The target is a bacterial gamma-glutamylcyclotransferase.

Target sequence: MYYFAYGSNMNLDQMKIRCPDSIFIRRVFLTGYRFVYDGKSYSRRGGVANIVKSAEDIVWGGLFEITESCLKNLDEYEGYPSFYNRKEFQVQDDERNFFNAIAYYRTGKVPSEPSSSYRQEVIQGARDCGLPEEYIKENL

Starting nanobody, numbered sequentially along its chain: EVQLVESGGGLVQAGGSLRLFCAASGFTVSDYQIAWLRQAPGKRREWVALITKSGSTYYADSVKDRFTISRDNAKNTVSLQMNSLKPEDTAIYFCARAERLGGLLWGQGTQVTVSS

A model of the two together, with the target as the first chain:
């Protein structure tokens, strides 16, 4: 099954440790959404990665192939269903191939600044996945 | 306080063996997935070995069949037995635990130097 990471799980070391059976495939993007930091996480001391509907925006991230045991691990680490929810999204690569991928999201949250350490984890993950540098600078 | 502390590093000749230890405090190692990672001079950090909560183990191809990760629940430690060491294994070795909602808990690292 496919998993779309747009936050700290783009960090390949973190993703491997959380989901040892995972395989990074390629960078992909989701249309009709934008990246935000929002809500509050006590453990992260600030806002955390999320996506919200935004008709003219896109979210870049990493596409992973995962197992059902990986999904159970991710659910635990993301606090599903109470902290994050999840559903399938349609993402695409640079060559117009489409993938139905699971991603975690939250609703009803207020924009909030992340801690500097959390932001740097997301930025490093984005570089691990090869996301466009302009996207990283403008959105993360 | 939650901590990981690595030890057991040192200088060893090629073909030799070394055993690293990762001591956990503030949490129970069997409740988490624990990994060894390493960083050689001028290179990116790479994962090396991992032990799951259930005790399943995973290895990077470069160390498979030479390195063994294990856990001692009574001592609250994870260890890495490194056999048939090569100069390419020279690195700072770290143990790590994945955190909820992102991030890794790291130790300070222990230096392993393999002379040719």
């Amino acid at each position: 099954m496919y998993y779309f990471a747009y936050g700290s799980n783009m960090n390949l070391d973190q993703m491997k440790i959380r989901c040892p059976d995972s395989i990074f495939i390629r960078r992909v993007f989701l249309t009709g959404y934008r990246f935000v930091y929002d809500g509050k996480s006590y453990s992260r001391r600030g806002g955390v990665a999320n996506i919200v509907k935004s008709a003219e925006d896109i979210v870049w991230g990493g596409l992973f192939e995962i197992t059902e045991s990986c999904l159970k691990n991710l659910d635990e680490y993301e606090g599903y269903p109470s902290f994050y929810n999840r559903k399938e999204f349609q993402v695409q690569d640079d060559e117009r191939n489409f993938f139905n991928a699971i991603a975690y999201y939250r609703t009803g949250k207020v924009p909030s600044e992340p801690s500097s350490s959390y932001r740097q984890e997301v930025i490093q993950g984005a570089r691990d996945c090869g996301l466009p540098e302009e996207y990283i600078k403008e959105n993360l | 306080e939650v901590q990981l502390v690595e030890s057991g590093g040192g200088l060893v000749q090629a073909g030799g063996s070394l055993r690293l230890f990762c001591a956990a405090s503030g949490f129970t190692v069997s409740d988490y997935q624990i990994a060894w990672l390493r960083q050689a001079p001028g290179k990116r950090r790479e994962w090396v070995a991992l032990i799951t909560k259930s005790g399943s183990t995973y290895y990077a191809d470069s160390v498979k069949d030479r390195f063994t990760i294990s856990r001692d629940n009574a001592k609250n430690t994870v260890s890495l037995q490194m056999n048939s060491l090569k100069p390419e294994d020279t690195a700072i070795y770290f143990c790590a635990r994945a955190e909820r909602l992102g991030g890794l808990l790291w130790g300070q690292g222990t230096q392993v130097t393999v002379s040719s």

All structures and binding effects here come from computation, not measurement.

## Trial 1: positions 33, 58 and 103

The binder receives asparagine in place of Gln33, threonine in place of Tyr58 and serine in place of Gly103. Originally, Gln33 hydrogen-bonds to the target backbone at Ile17 and Arg18, Tyr58 contacts target Pro20 and Asp21, and the Gly103 backbone bonds to target Gln14 and Glu121.

Together, the changes appear inconsequential for predicted binding, so the starting design remains the reference, the best so far. Of those target partners, Asn33 keeps Ile17, Ser103 keeps Glu121 and Thr58 keeps none. Gains and losses may cancel.

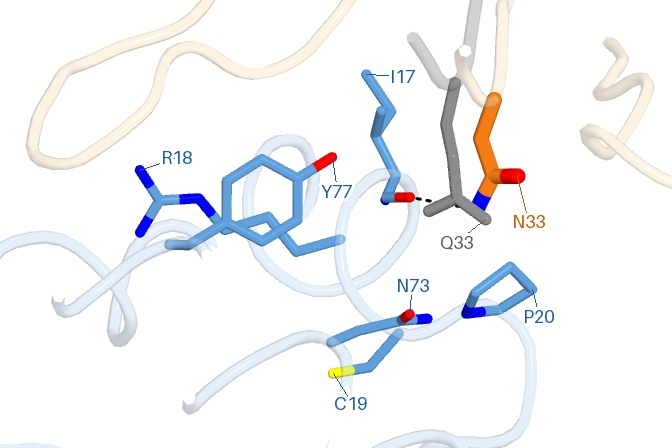
Asparagine (orange) in place of Gln33 (gray), with target residues including Ile17 and Arg18 in blue. In every panel, a dashed line is a polar contact in that particular model; the text counts only contacts that most of the models share.

## Trial 2: positions 58, 100 and 103

Next come alanine in place of Tyr58, glutamine in place of Arg100 and aspartate in place of Gly103. The old residues touch target Pro20 and Asp21, Tyr77, and Gln14 and Glu121, respectively.

Modelled with the target, this variant is seemingly a far weaker binder. No reliable complex emerges. Aspartate might repel target Glu121, but its effect is not isolated.

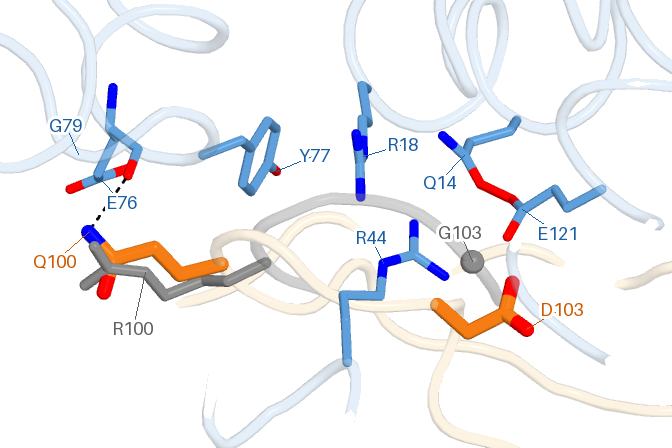
Glutamine in place of Arg100 and aspartate in place of Gly103, with target Tyr77 and Glu121.

## Trial 3: positions 58, 98 and 100

Consider phenylalanine in place of Tyr58, isoleucine in place of Ala98 and lysine in place of Arg100. Tyr58 hydrogen-bonds to target Asp21, while the other two rest against target Tyr77.

With these changes present, predicted binding appears greatly diminished. The binder cannot be placed with confidence, so crowding at position 98 is only a possibility.

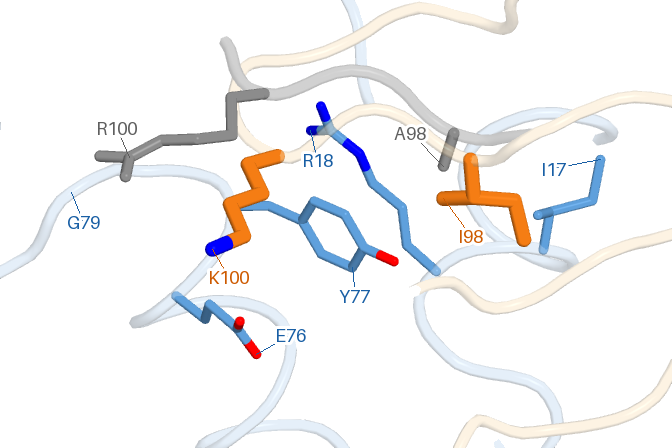
Isoleucine in place of Ala98 and lysine in place of Arg100, overlaid on the reference pose near target Tyr77.

## Trial 4: positions 50, 101 and 102

This trial puts phenylalanine in place of Leu50, aspartate in place of Leu101 and alanine in place of Gly102. Leu50 touches target Ile17 and Pro20, Leu101 lies against target Glu78, Phe83 and Tyr84, and the Gly102 backbone bonds to target Arg44.

Computed affinity falls sharply, leaving no trustworthy pose. A charge beside aromatic rings could be costly, as could either added bulk.

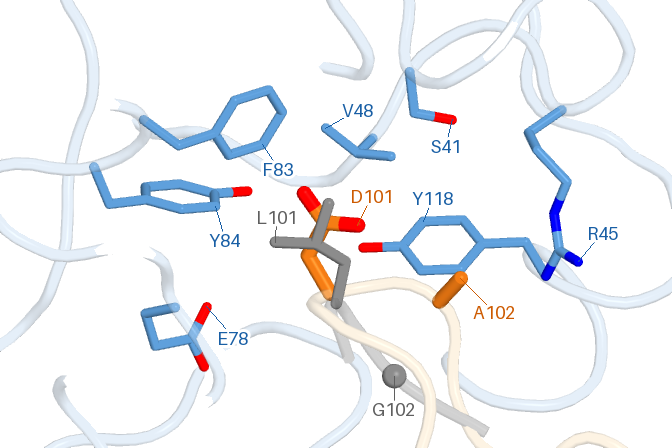
Aspartate in place of Leu101 and alanine in place of Gly102, with target Phe83 and Tyr118.

## Trial 5: position 99

The change is isoleucine in place of Glu99, whose backbone hydrogen-bonds to target Arg18.

The prediction is an improvement, and this becomes the reference. The same backbone bond persists, so the contacts do not explain the gain.

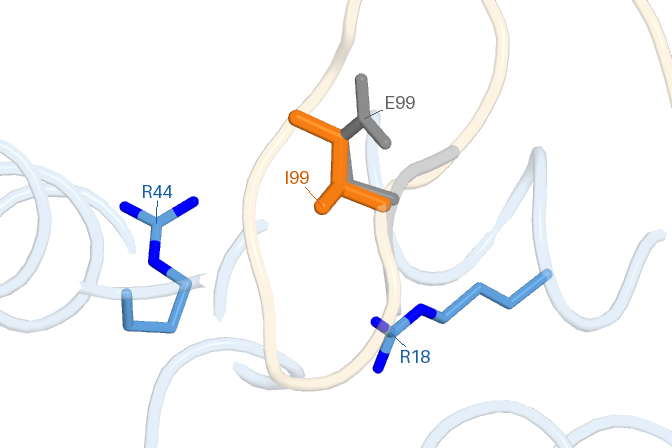
Isoleucine in place of Glu99, with target Arg18 and Arg44.

## Trial 6: position 33

Asparagine in place of Gln33 now comes alone. The glutamine bonds to the target backbone at Ile17 and Arg18 and touches target Pro20.

The change appears beneficial to modelled binding and is carried forward. Asn33 both bonds to and packs against target Ile17, suggesting that a shorter amide fits better. Its companions in trial 1 may have masked this.

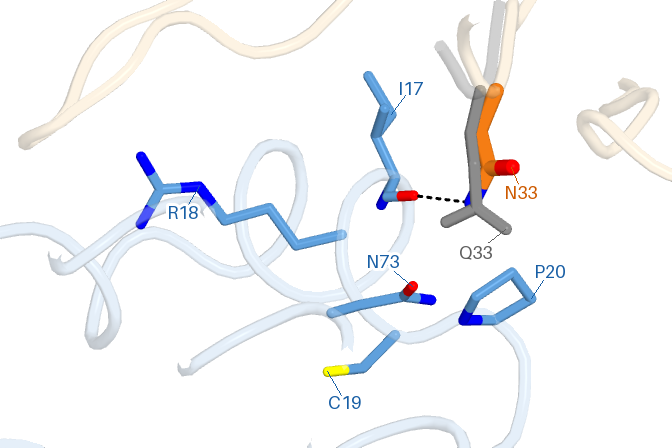
Asparagine in place of Gln33, with target Ile17, Arg18 and Pro20.

## Trial 7: position 102

Take valine in place of Gly102, a CDR3 residue whose backbone bonds to target Arg44.

The modelled variant seems a much weaker binder. Val102 meets target Ser8 and Tyr118, but target Arg44 loses both that bond and its contact with binder Leu101. The loop probably needs glycine's smallness or flexibility.

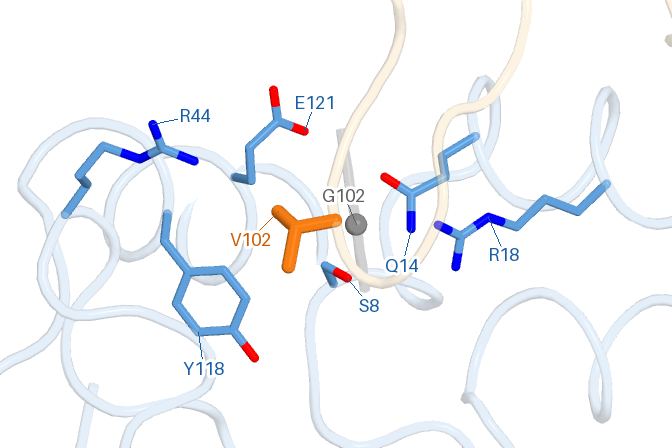
Valine in place of Gly102, with target Ser8, Arg44 and Tyr118.

## Trial 8: positions 50, 56 and 98

Here we have isoleucine in place of Leu50, threonine in place of Ser56 and glycine in place of Ala98. Leu50 touches target Ile17 and Pro20, Ser56 has no lasting partner, and Ala98 touches target Arg18 and Tyr77.

In their presence, predicted binding appears enhanced, and all three enter the reference. Ile50 meets target Lys16 and Pro20, Thr56 stays unengaged, and Gly98 only grazes the target. Binder Asn33 and Lys53 gain hydrogen bonds to target Arg18 and Asn73, respectively, while binder Tyr58 loses its hydrogen bond and Arg100 its packing. The binder may settle more favorably, though no single change can take the credit.

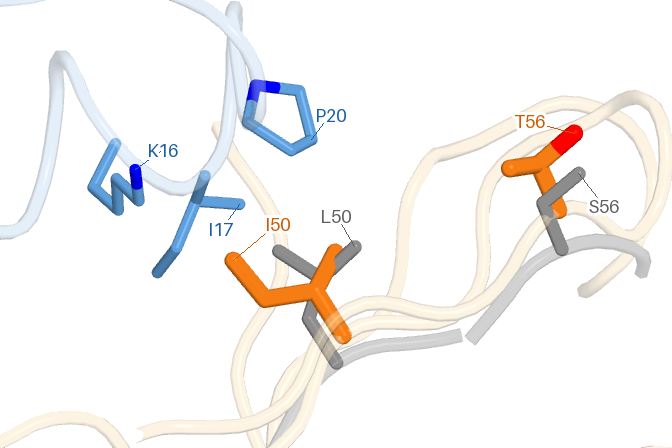
Isoleucine in place of Leu50 and threonine in place of Ser56, with target Lys16 and Pro20.

## Trial 9: position 58

Now comes glutamate in place of Tyr58, whose ring lies against target Pro20 and Asp21.

With glutamate, expected affinity falls. Glu58 forms a salt bridge with target Lys16, but the ring's packing disappears, as does the bond from binder Asn33 to target Arg18. The charge pair apparently cannot compensate.

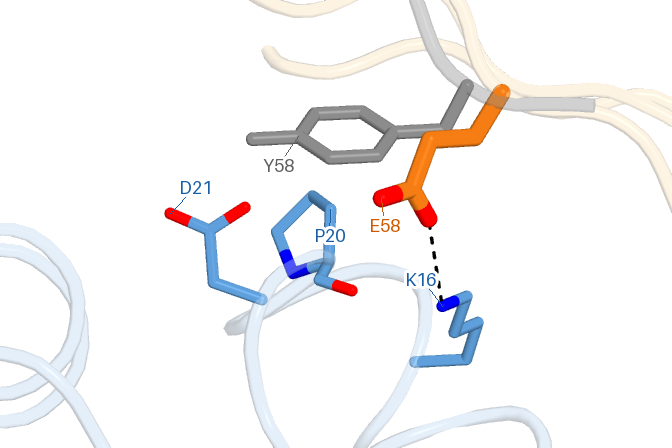
Glutamate in place of Tyr58, with target Lys16, Pro20 and Asp21.

## Trial 10: positions 53, 58 and 101

This variant has asparagine in place of Lys53 and glutamate in place of both Tyr58 and Leu101. Lys53 bonds to target Asn73 and Glu76, Tyr58 covers target Pro20, and Leu101 nestles among target Arg44, Glu78, Phe83 and Tyr84.

The computed verdict is a large setback, with no dependable pose. Removing a salt bridge while adding negative charge near target glutamates plausibly contributes.

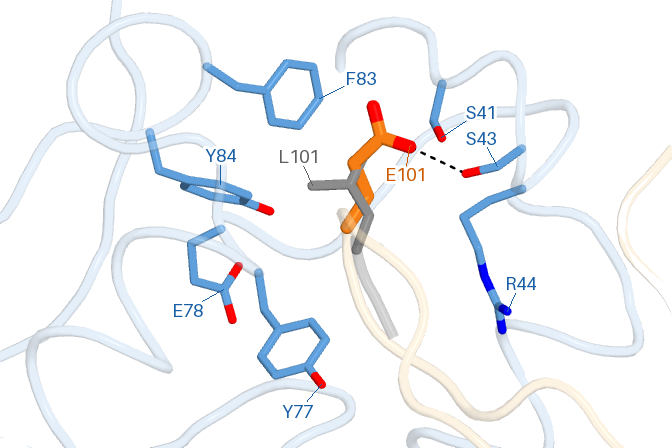
Glutamate in place of Leu101, with target Glu78, Phe83 and Tyr84.

## Trial 11: positions 35, 98 and 100

The changes are threonine in place of Ala35, valine in place of Gly98 and serine in place of Arg100. Ala35 touches target Ile17, while the others merely brush the target.

The combination appears strongly detrimental to predicted binding. Thr35 keeps target Ile17, Val98 meets target Tyr77, and Ser100 bonds to the target backbone at Glu76. However, binder Asn33, Lys53 and Ile99 lose hydrogen bonds, perhaps because bulk at 98 displaces them.

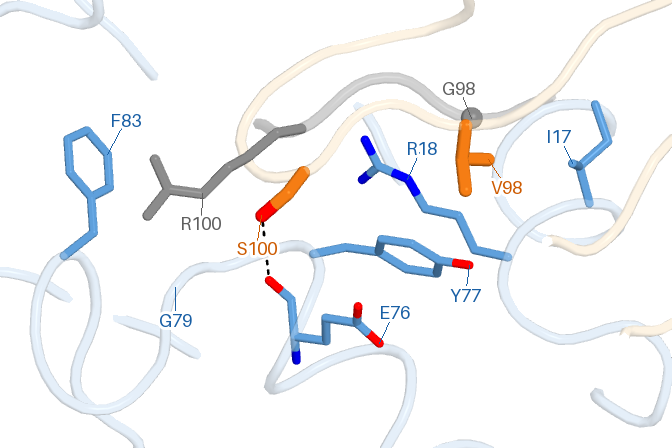
Valine in place of Gly98 and serine in place of Arg100, with target Glu76 and Tyr77.

## Trial 12: position 99

Glutamate returns in place of Ile99, whose backbone bonds to target Arg18.

In the modelled complex, this is seemingly a weaker binder, in agreement with trial 5. The bond again survives, leaving the preference for isoleucine unexplained.

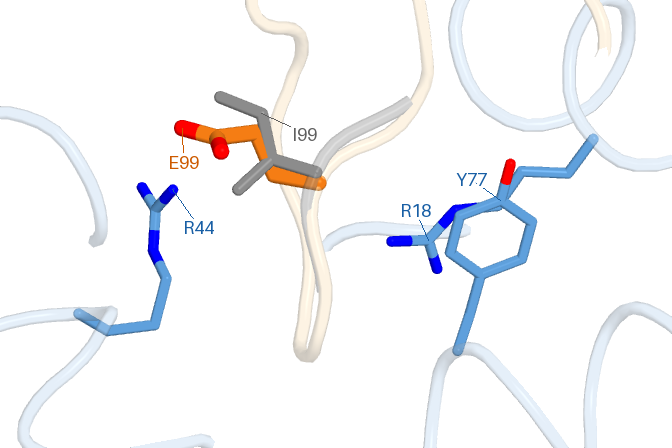
Glutamate in place of Ile99, with target Arg18, Arg44 and Tyr77.

## Trial 13: position 101

Consider asparagine in place of Leu101, which contacts target Arg44, Glu78, Phe83 and Tyr84 and pairs backbones with target Tyr77.

With asparagine present, computed binding appears severely diminished. Asn101 keeps the backbone pairing and adds a bond to target Ser43, but packs only against target Phe83. This partly aromatic patch probably favors a nonpolar side chain, which also fits trials 4 and 10.

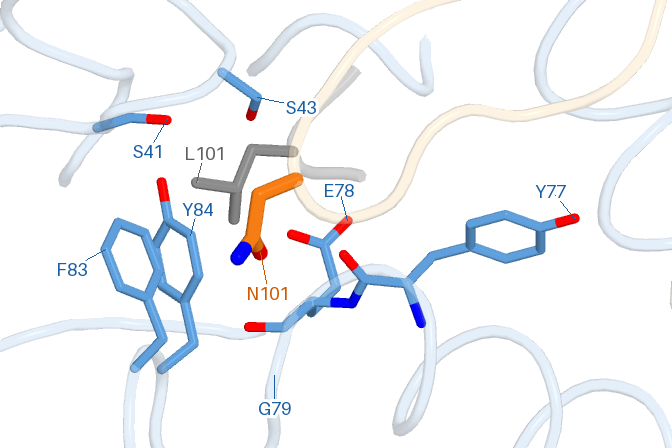
Asparagine in place of Leu101, with target Ser43, Phe83 and Tyr84.

## Trial 14: position 33

Next is serine in place of Asn33, which bonds to the target backbone at Ile17 and Arg18.

With serine, predicted affinity drops. Ser33 scarcely reaches target Ile17, and binder Lys53 loses its bond to target Asn73. Serine is probably too short to stand in for the amide.

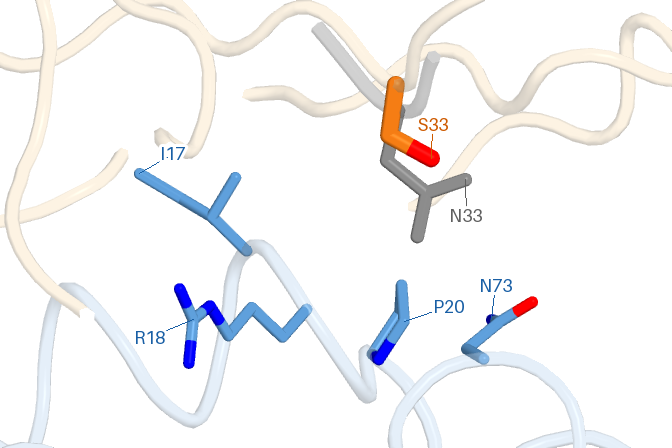
Serine in place of Asn33, with target Ile17 and Arg18.

## Trial 15: position 98

This trial puts methionine in place of Gly98, which lightly touches target Ile17 and Tyr77.

In sum, the prediction is a setback. Met98 packs against target Gln14, Ile17, Arg18 and Tyr77, yet binder Asn33 and Ile99 lose their bonds to target Arg18. The extra packing seems to cost more than it returns.

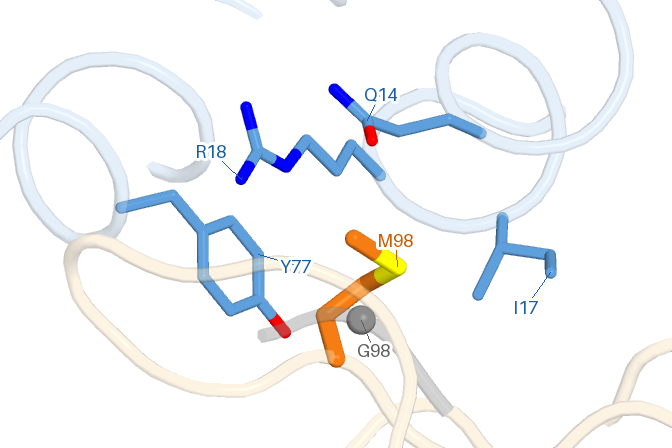
Methionine in place of Gly98, with target Ile17, Arg18 and Tyr77.

## Trial 16: positions 33, 53 and 102

The binder takes glycine in place of Asn33, arginine in place of Lys53 and alanine in place of Gly102. The old residues bond to target Ile17 and Arg18, Asn73 and Glu76, and Arg44, respectively.

The set appears highly detrimental to modelled binding and yields no credible pose. Trials 7 and 14 cast suspicion on positions 102 and 33, while arginine's own effect is unknown.

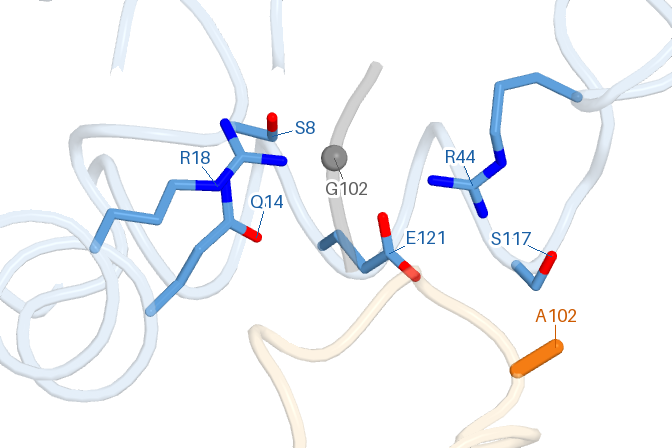
Alanine in place of Gly102, overlaid on the reference pose near target Arg18 and Arg44.

## Trial 17: position 58

Take serine in place of Tyr58, which rests on target Pro20 and Asp21.

As modelled, the variant seems a weaker binder. Ser58 only skims target Pro20, suggesting, as in trial 9, that the ring's broad surface matters.

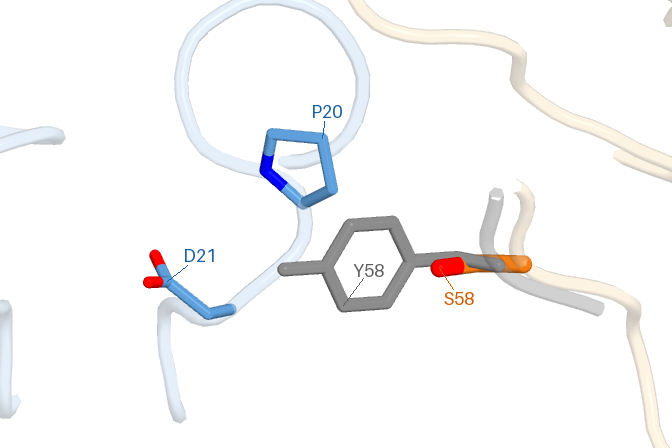
Serine in place of Tyr58, with target Pro20 and Asp21.

## What the predictions favor

The best design carries Asn33, Ile50, Thr56, Gly98 and Ile99, and is predicted to bind far better than the start.

Final sequence: EVQLVESGGGLVQAGGSLRLFCAASGFTVSDYNIAWLRQAPGKRREWVAIITKSGTTYYADSVKDRFTISRDNAKNTVSLQMNSLKPEDTAIYFCARGIRLGGLLWGQGTQVTVSS

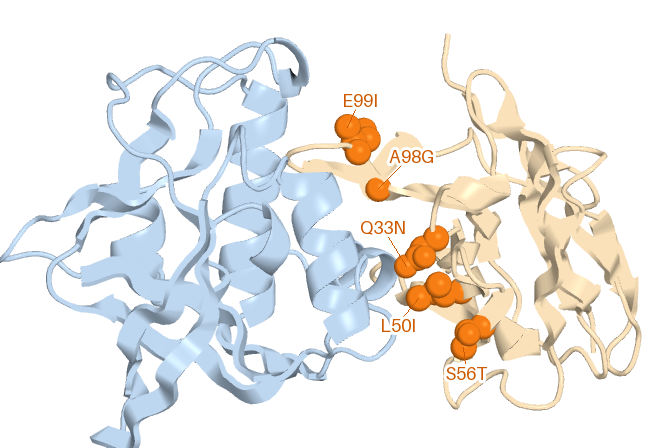
The final complex, with the target pale blue, the binder pale orange and the changed side chains as orange spheres.

In the binder's CDR3, the predictions favor nonpolar leucine at 101 against target Phe83 and Tyr84, glycine at 102 beside target Arg44, and very little bulk at 98. They also prefer isoleucine to glutamate at 99, for reasons the contacts do not reveal.

In CDR1 and CDR2, they favor a short amide at 33, bonding to the target backbone at Ile17 and Arg18, and tyrosine's ring at 58 over target Pro20. Binder Ile50 supplies nonpolar packing and Lys53 a salt bridge to target Glu76, although neither position is tested alone.

They argue against polar or charged residues at binder position 101, large side chains at 98 or 102, shrinking Asn33, and trading Tyr58 for a small or acidic residue. New contacts seem to be worth little when they displace the existing hydrogen bonds to target Arg18 and Arg44.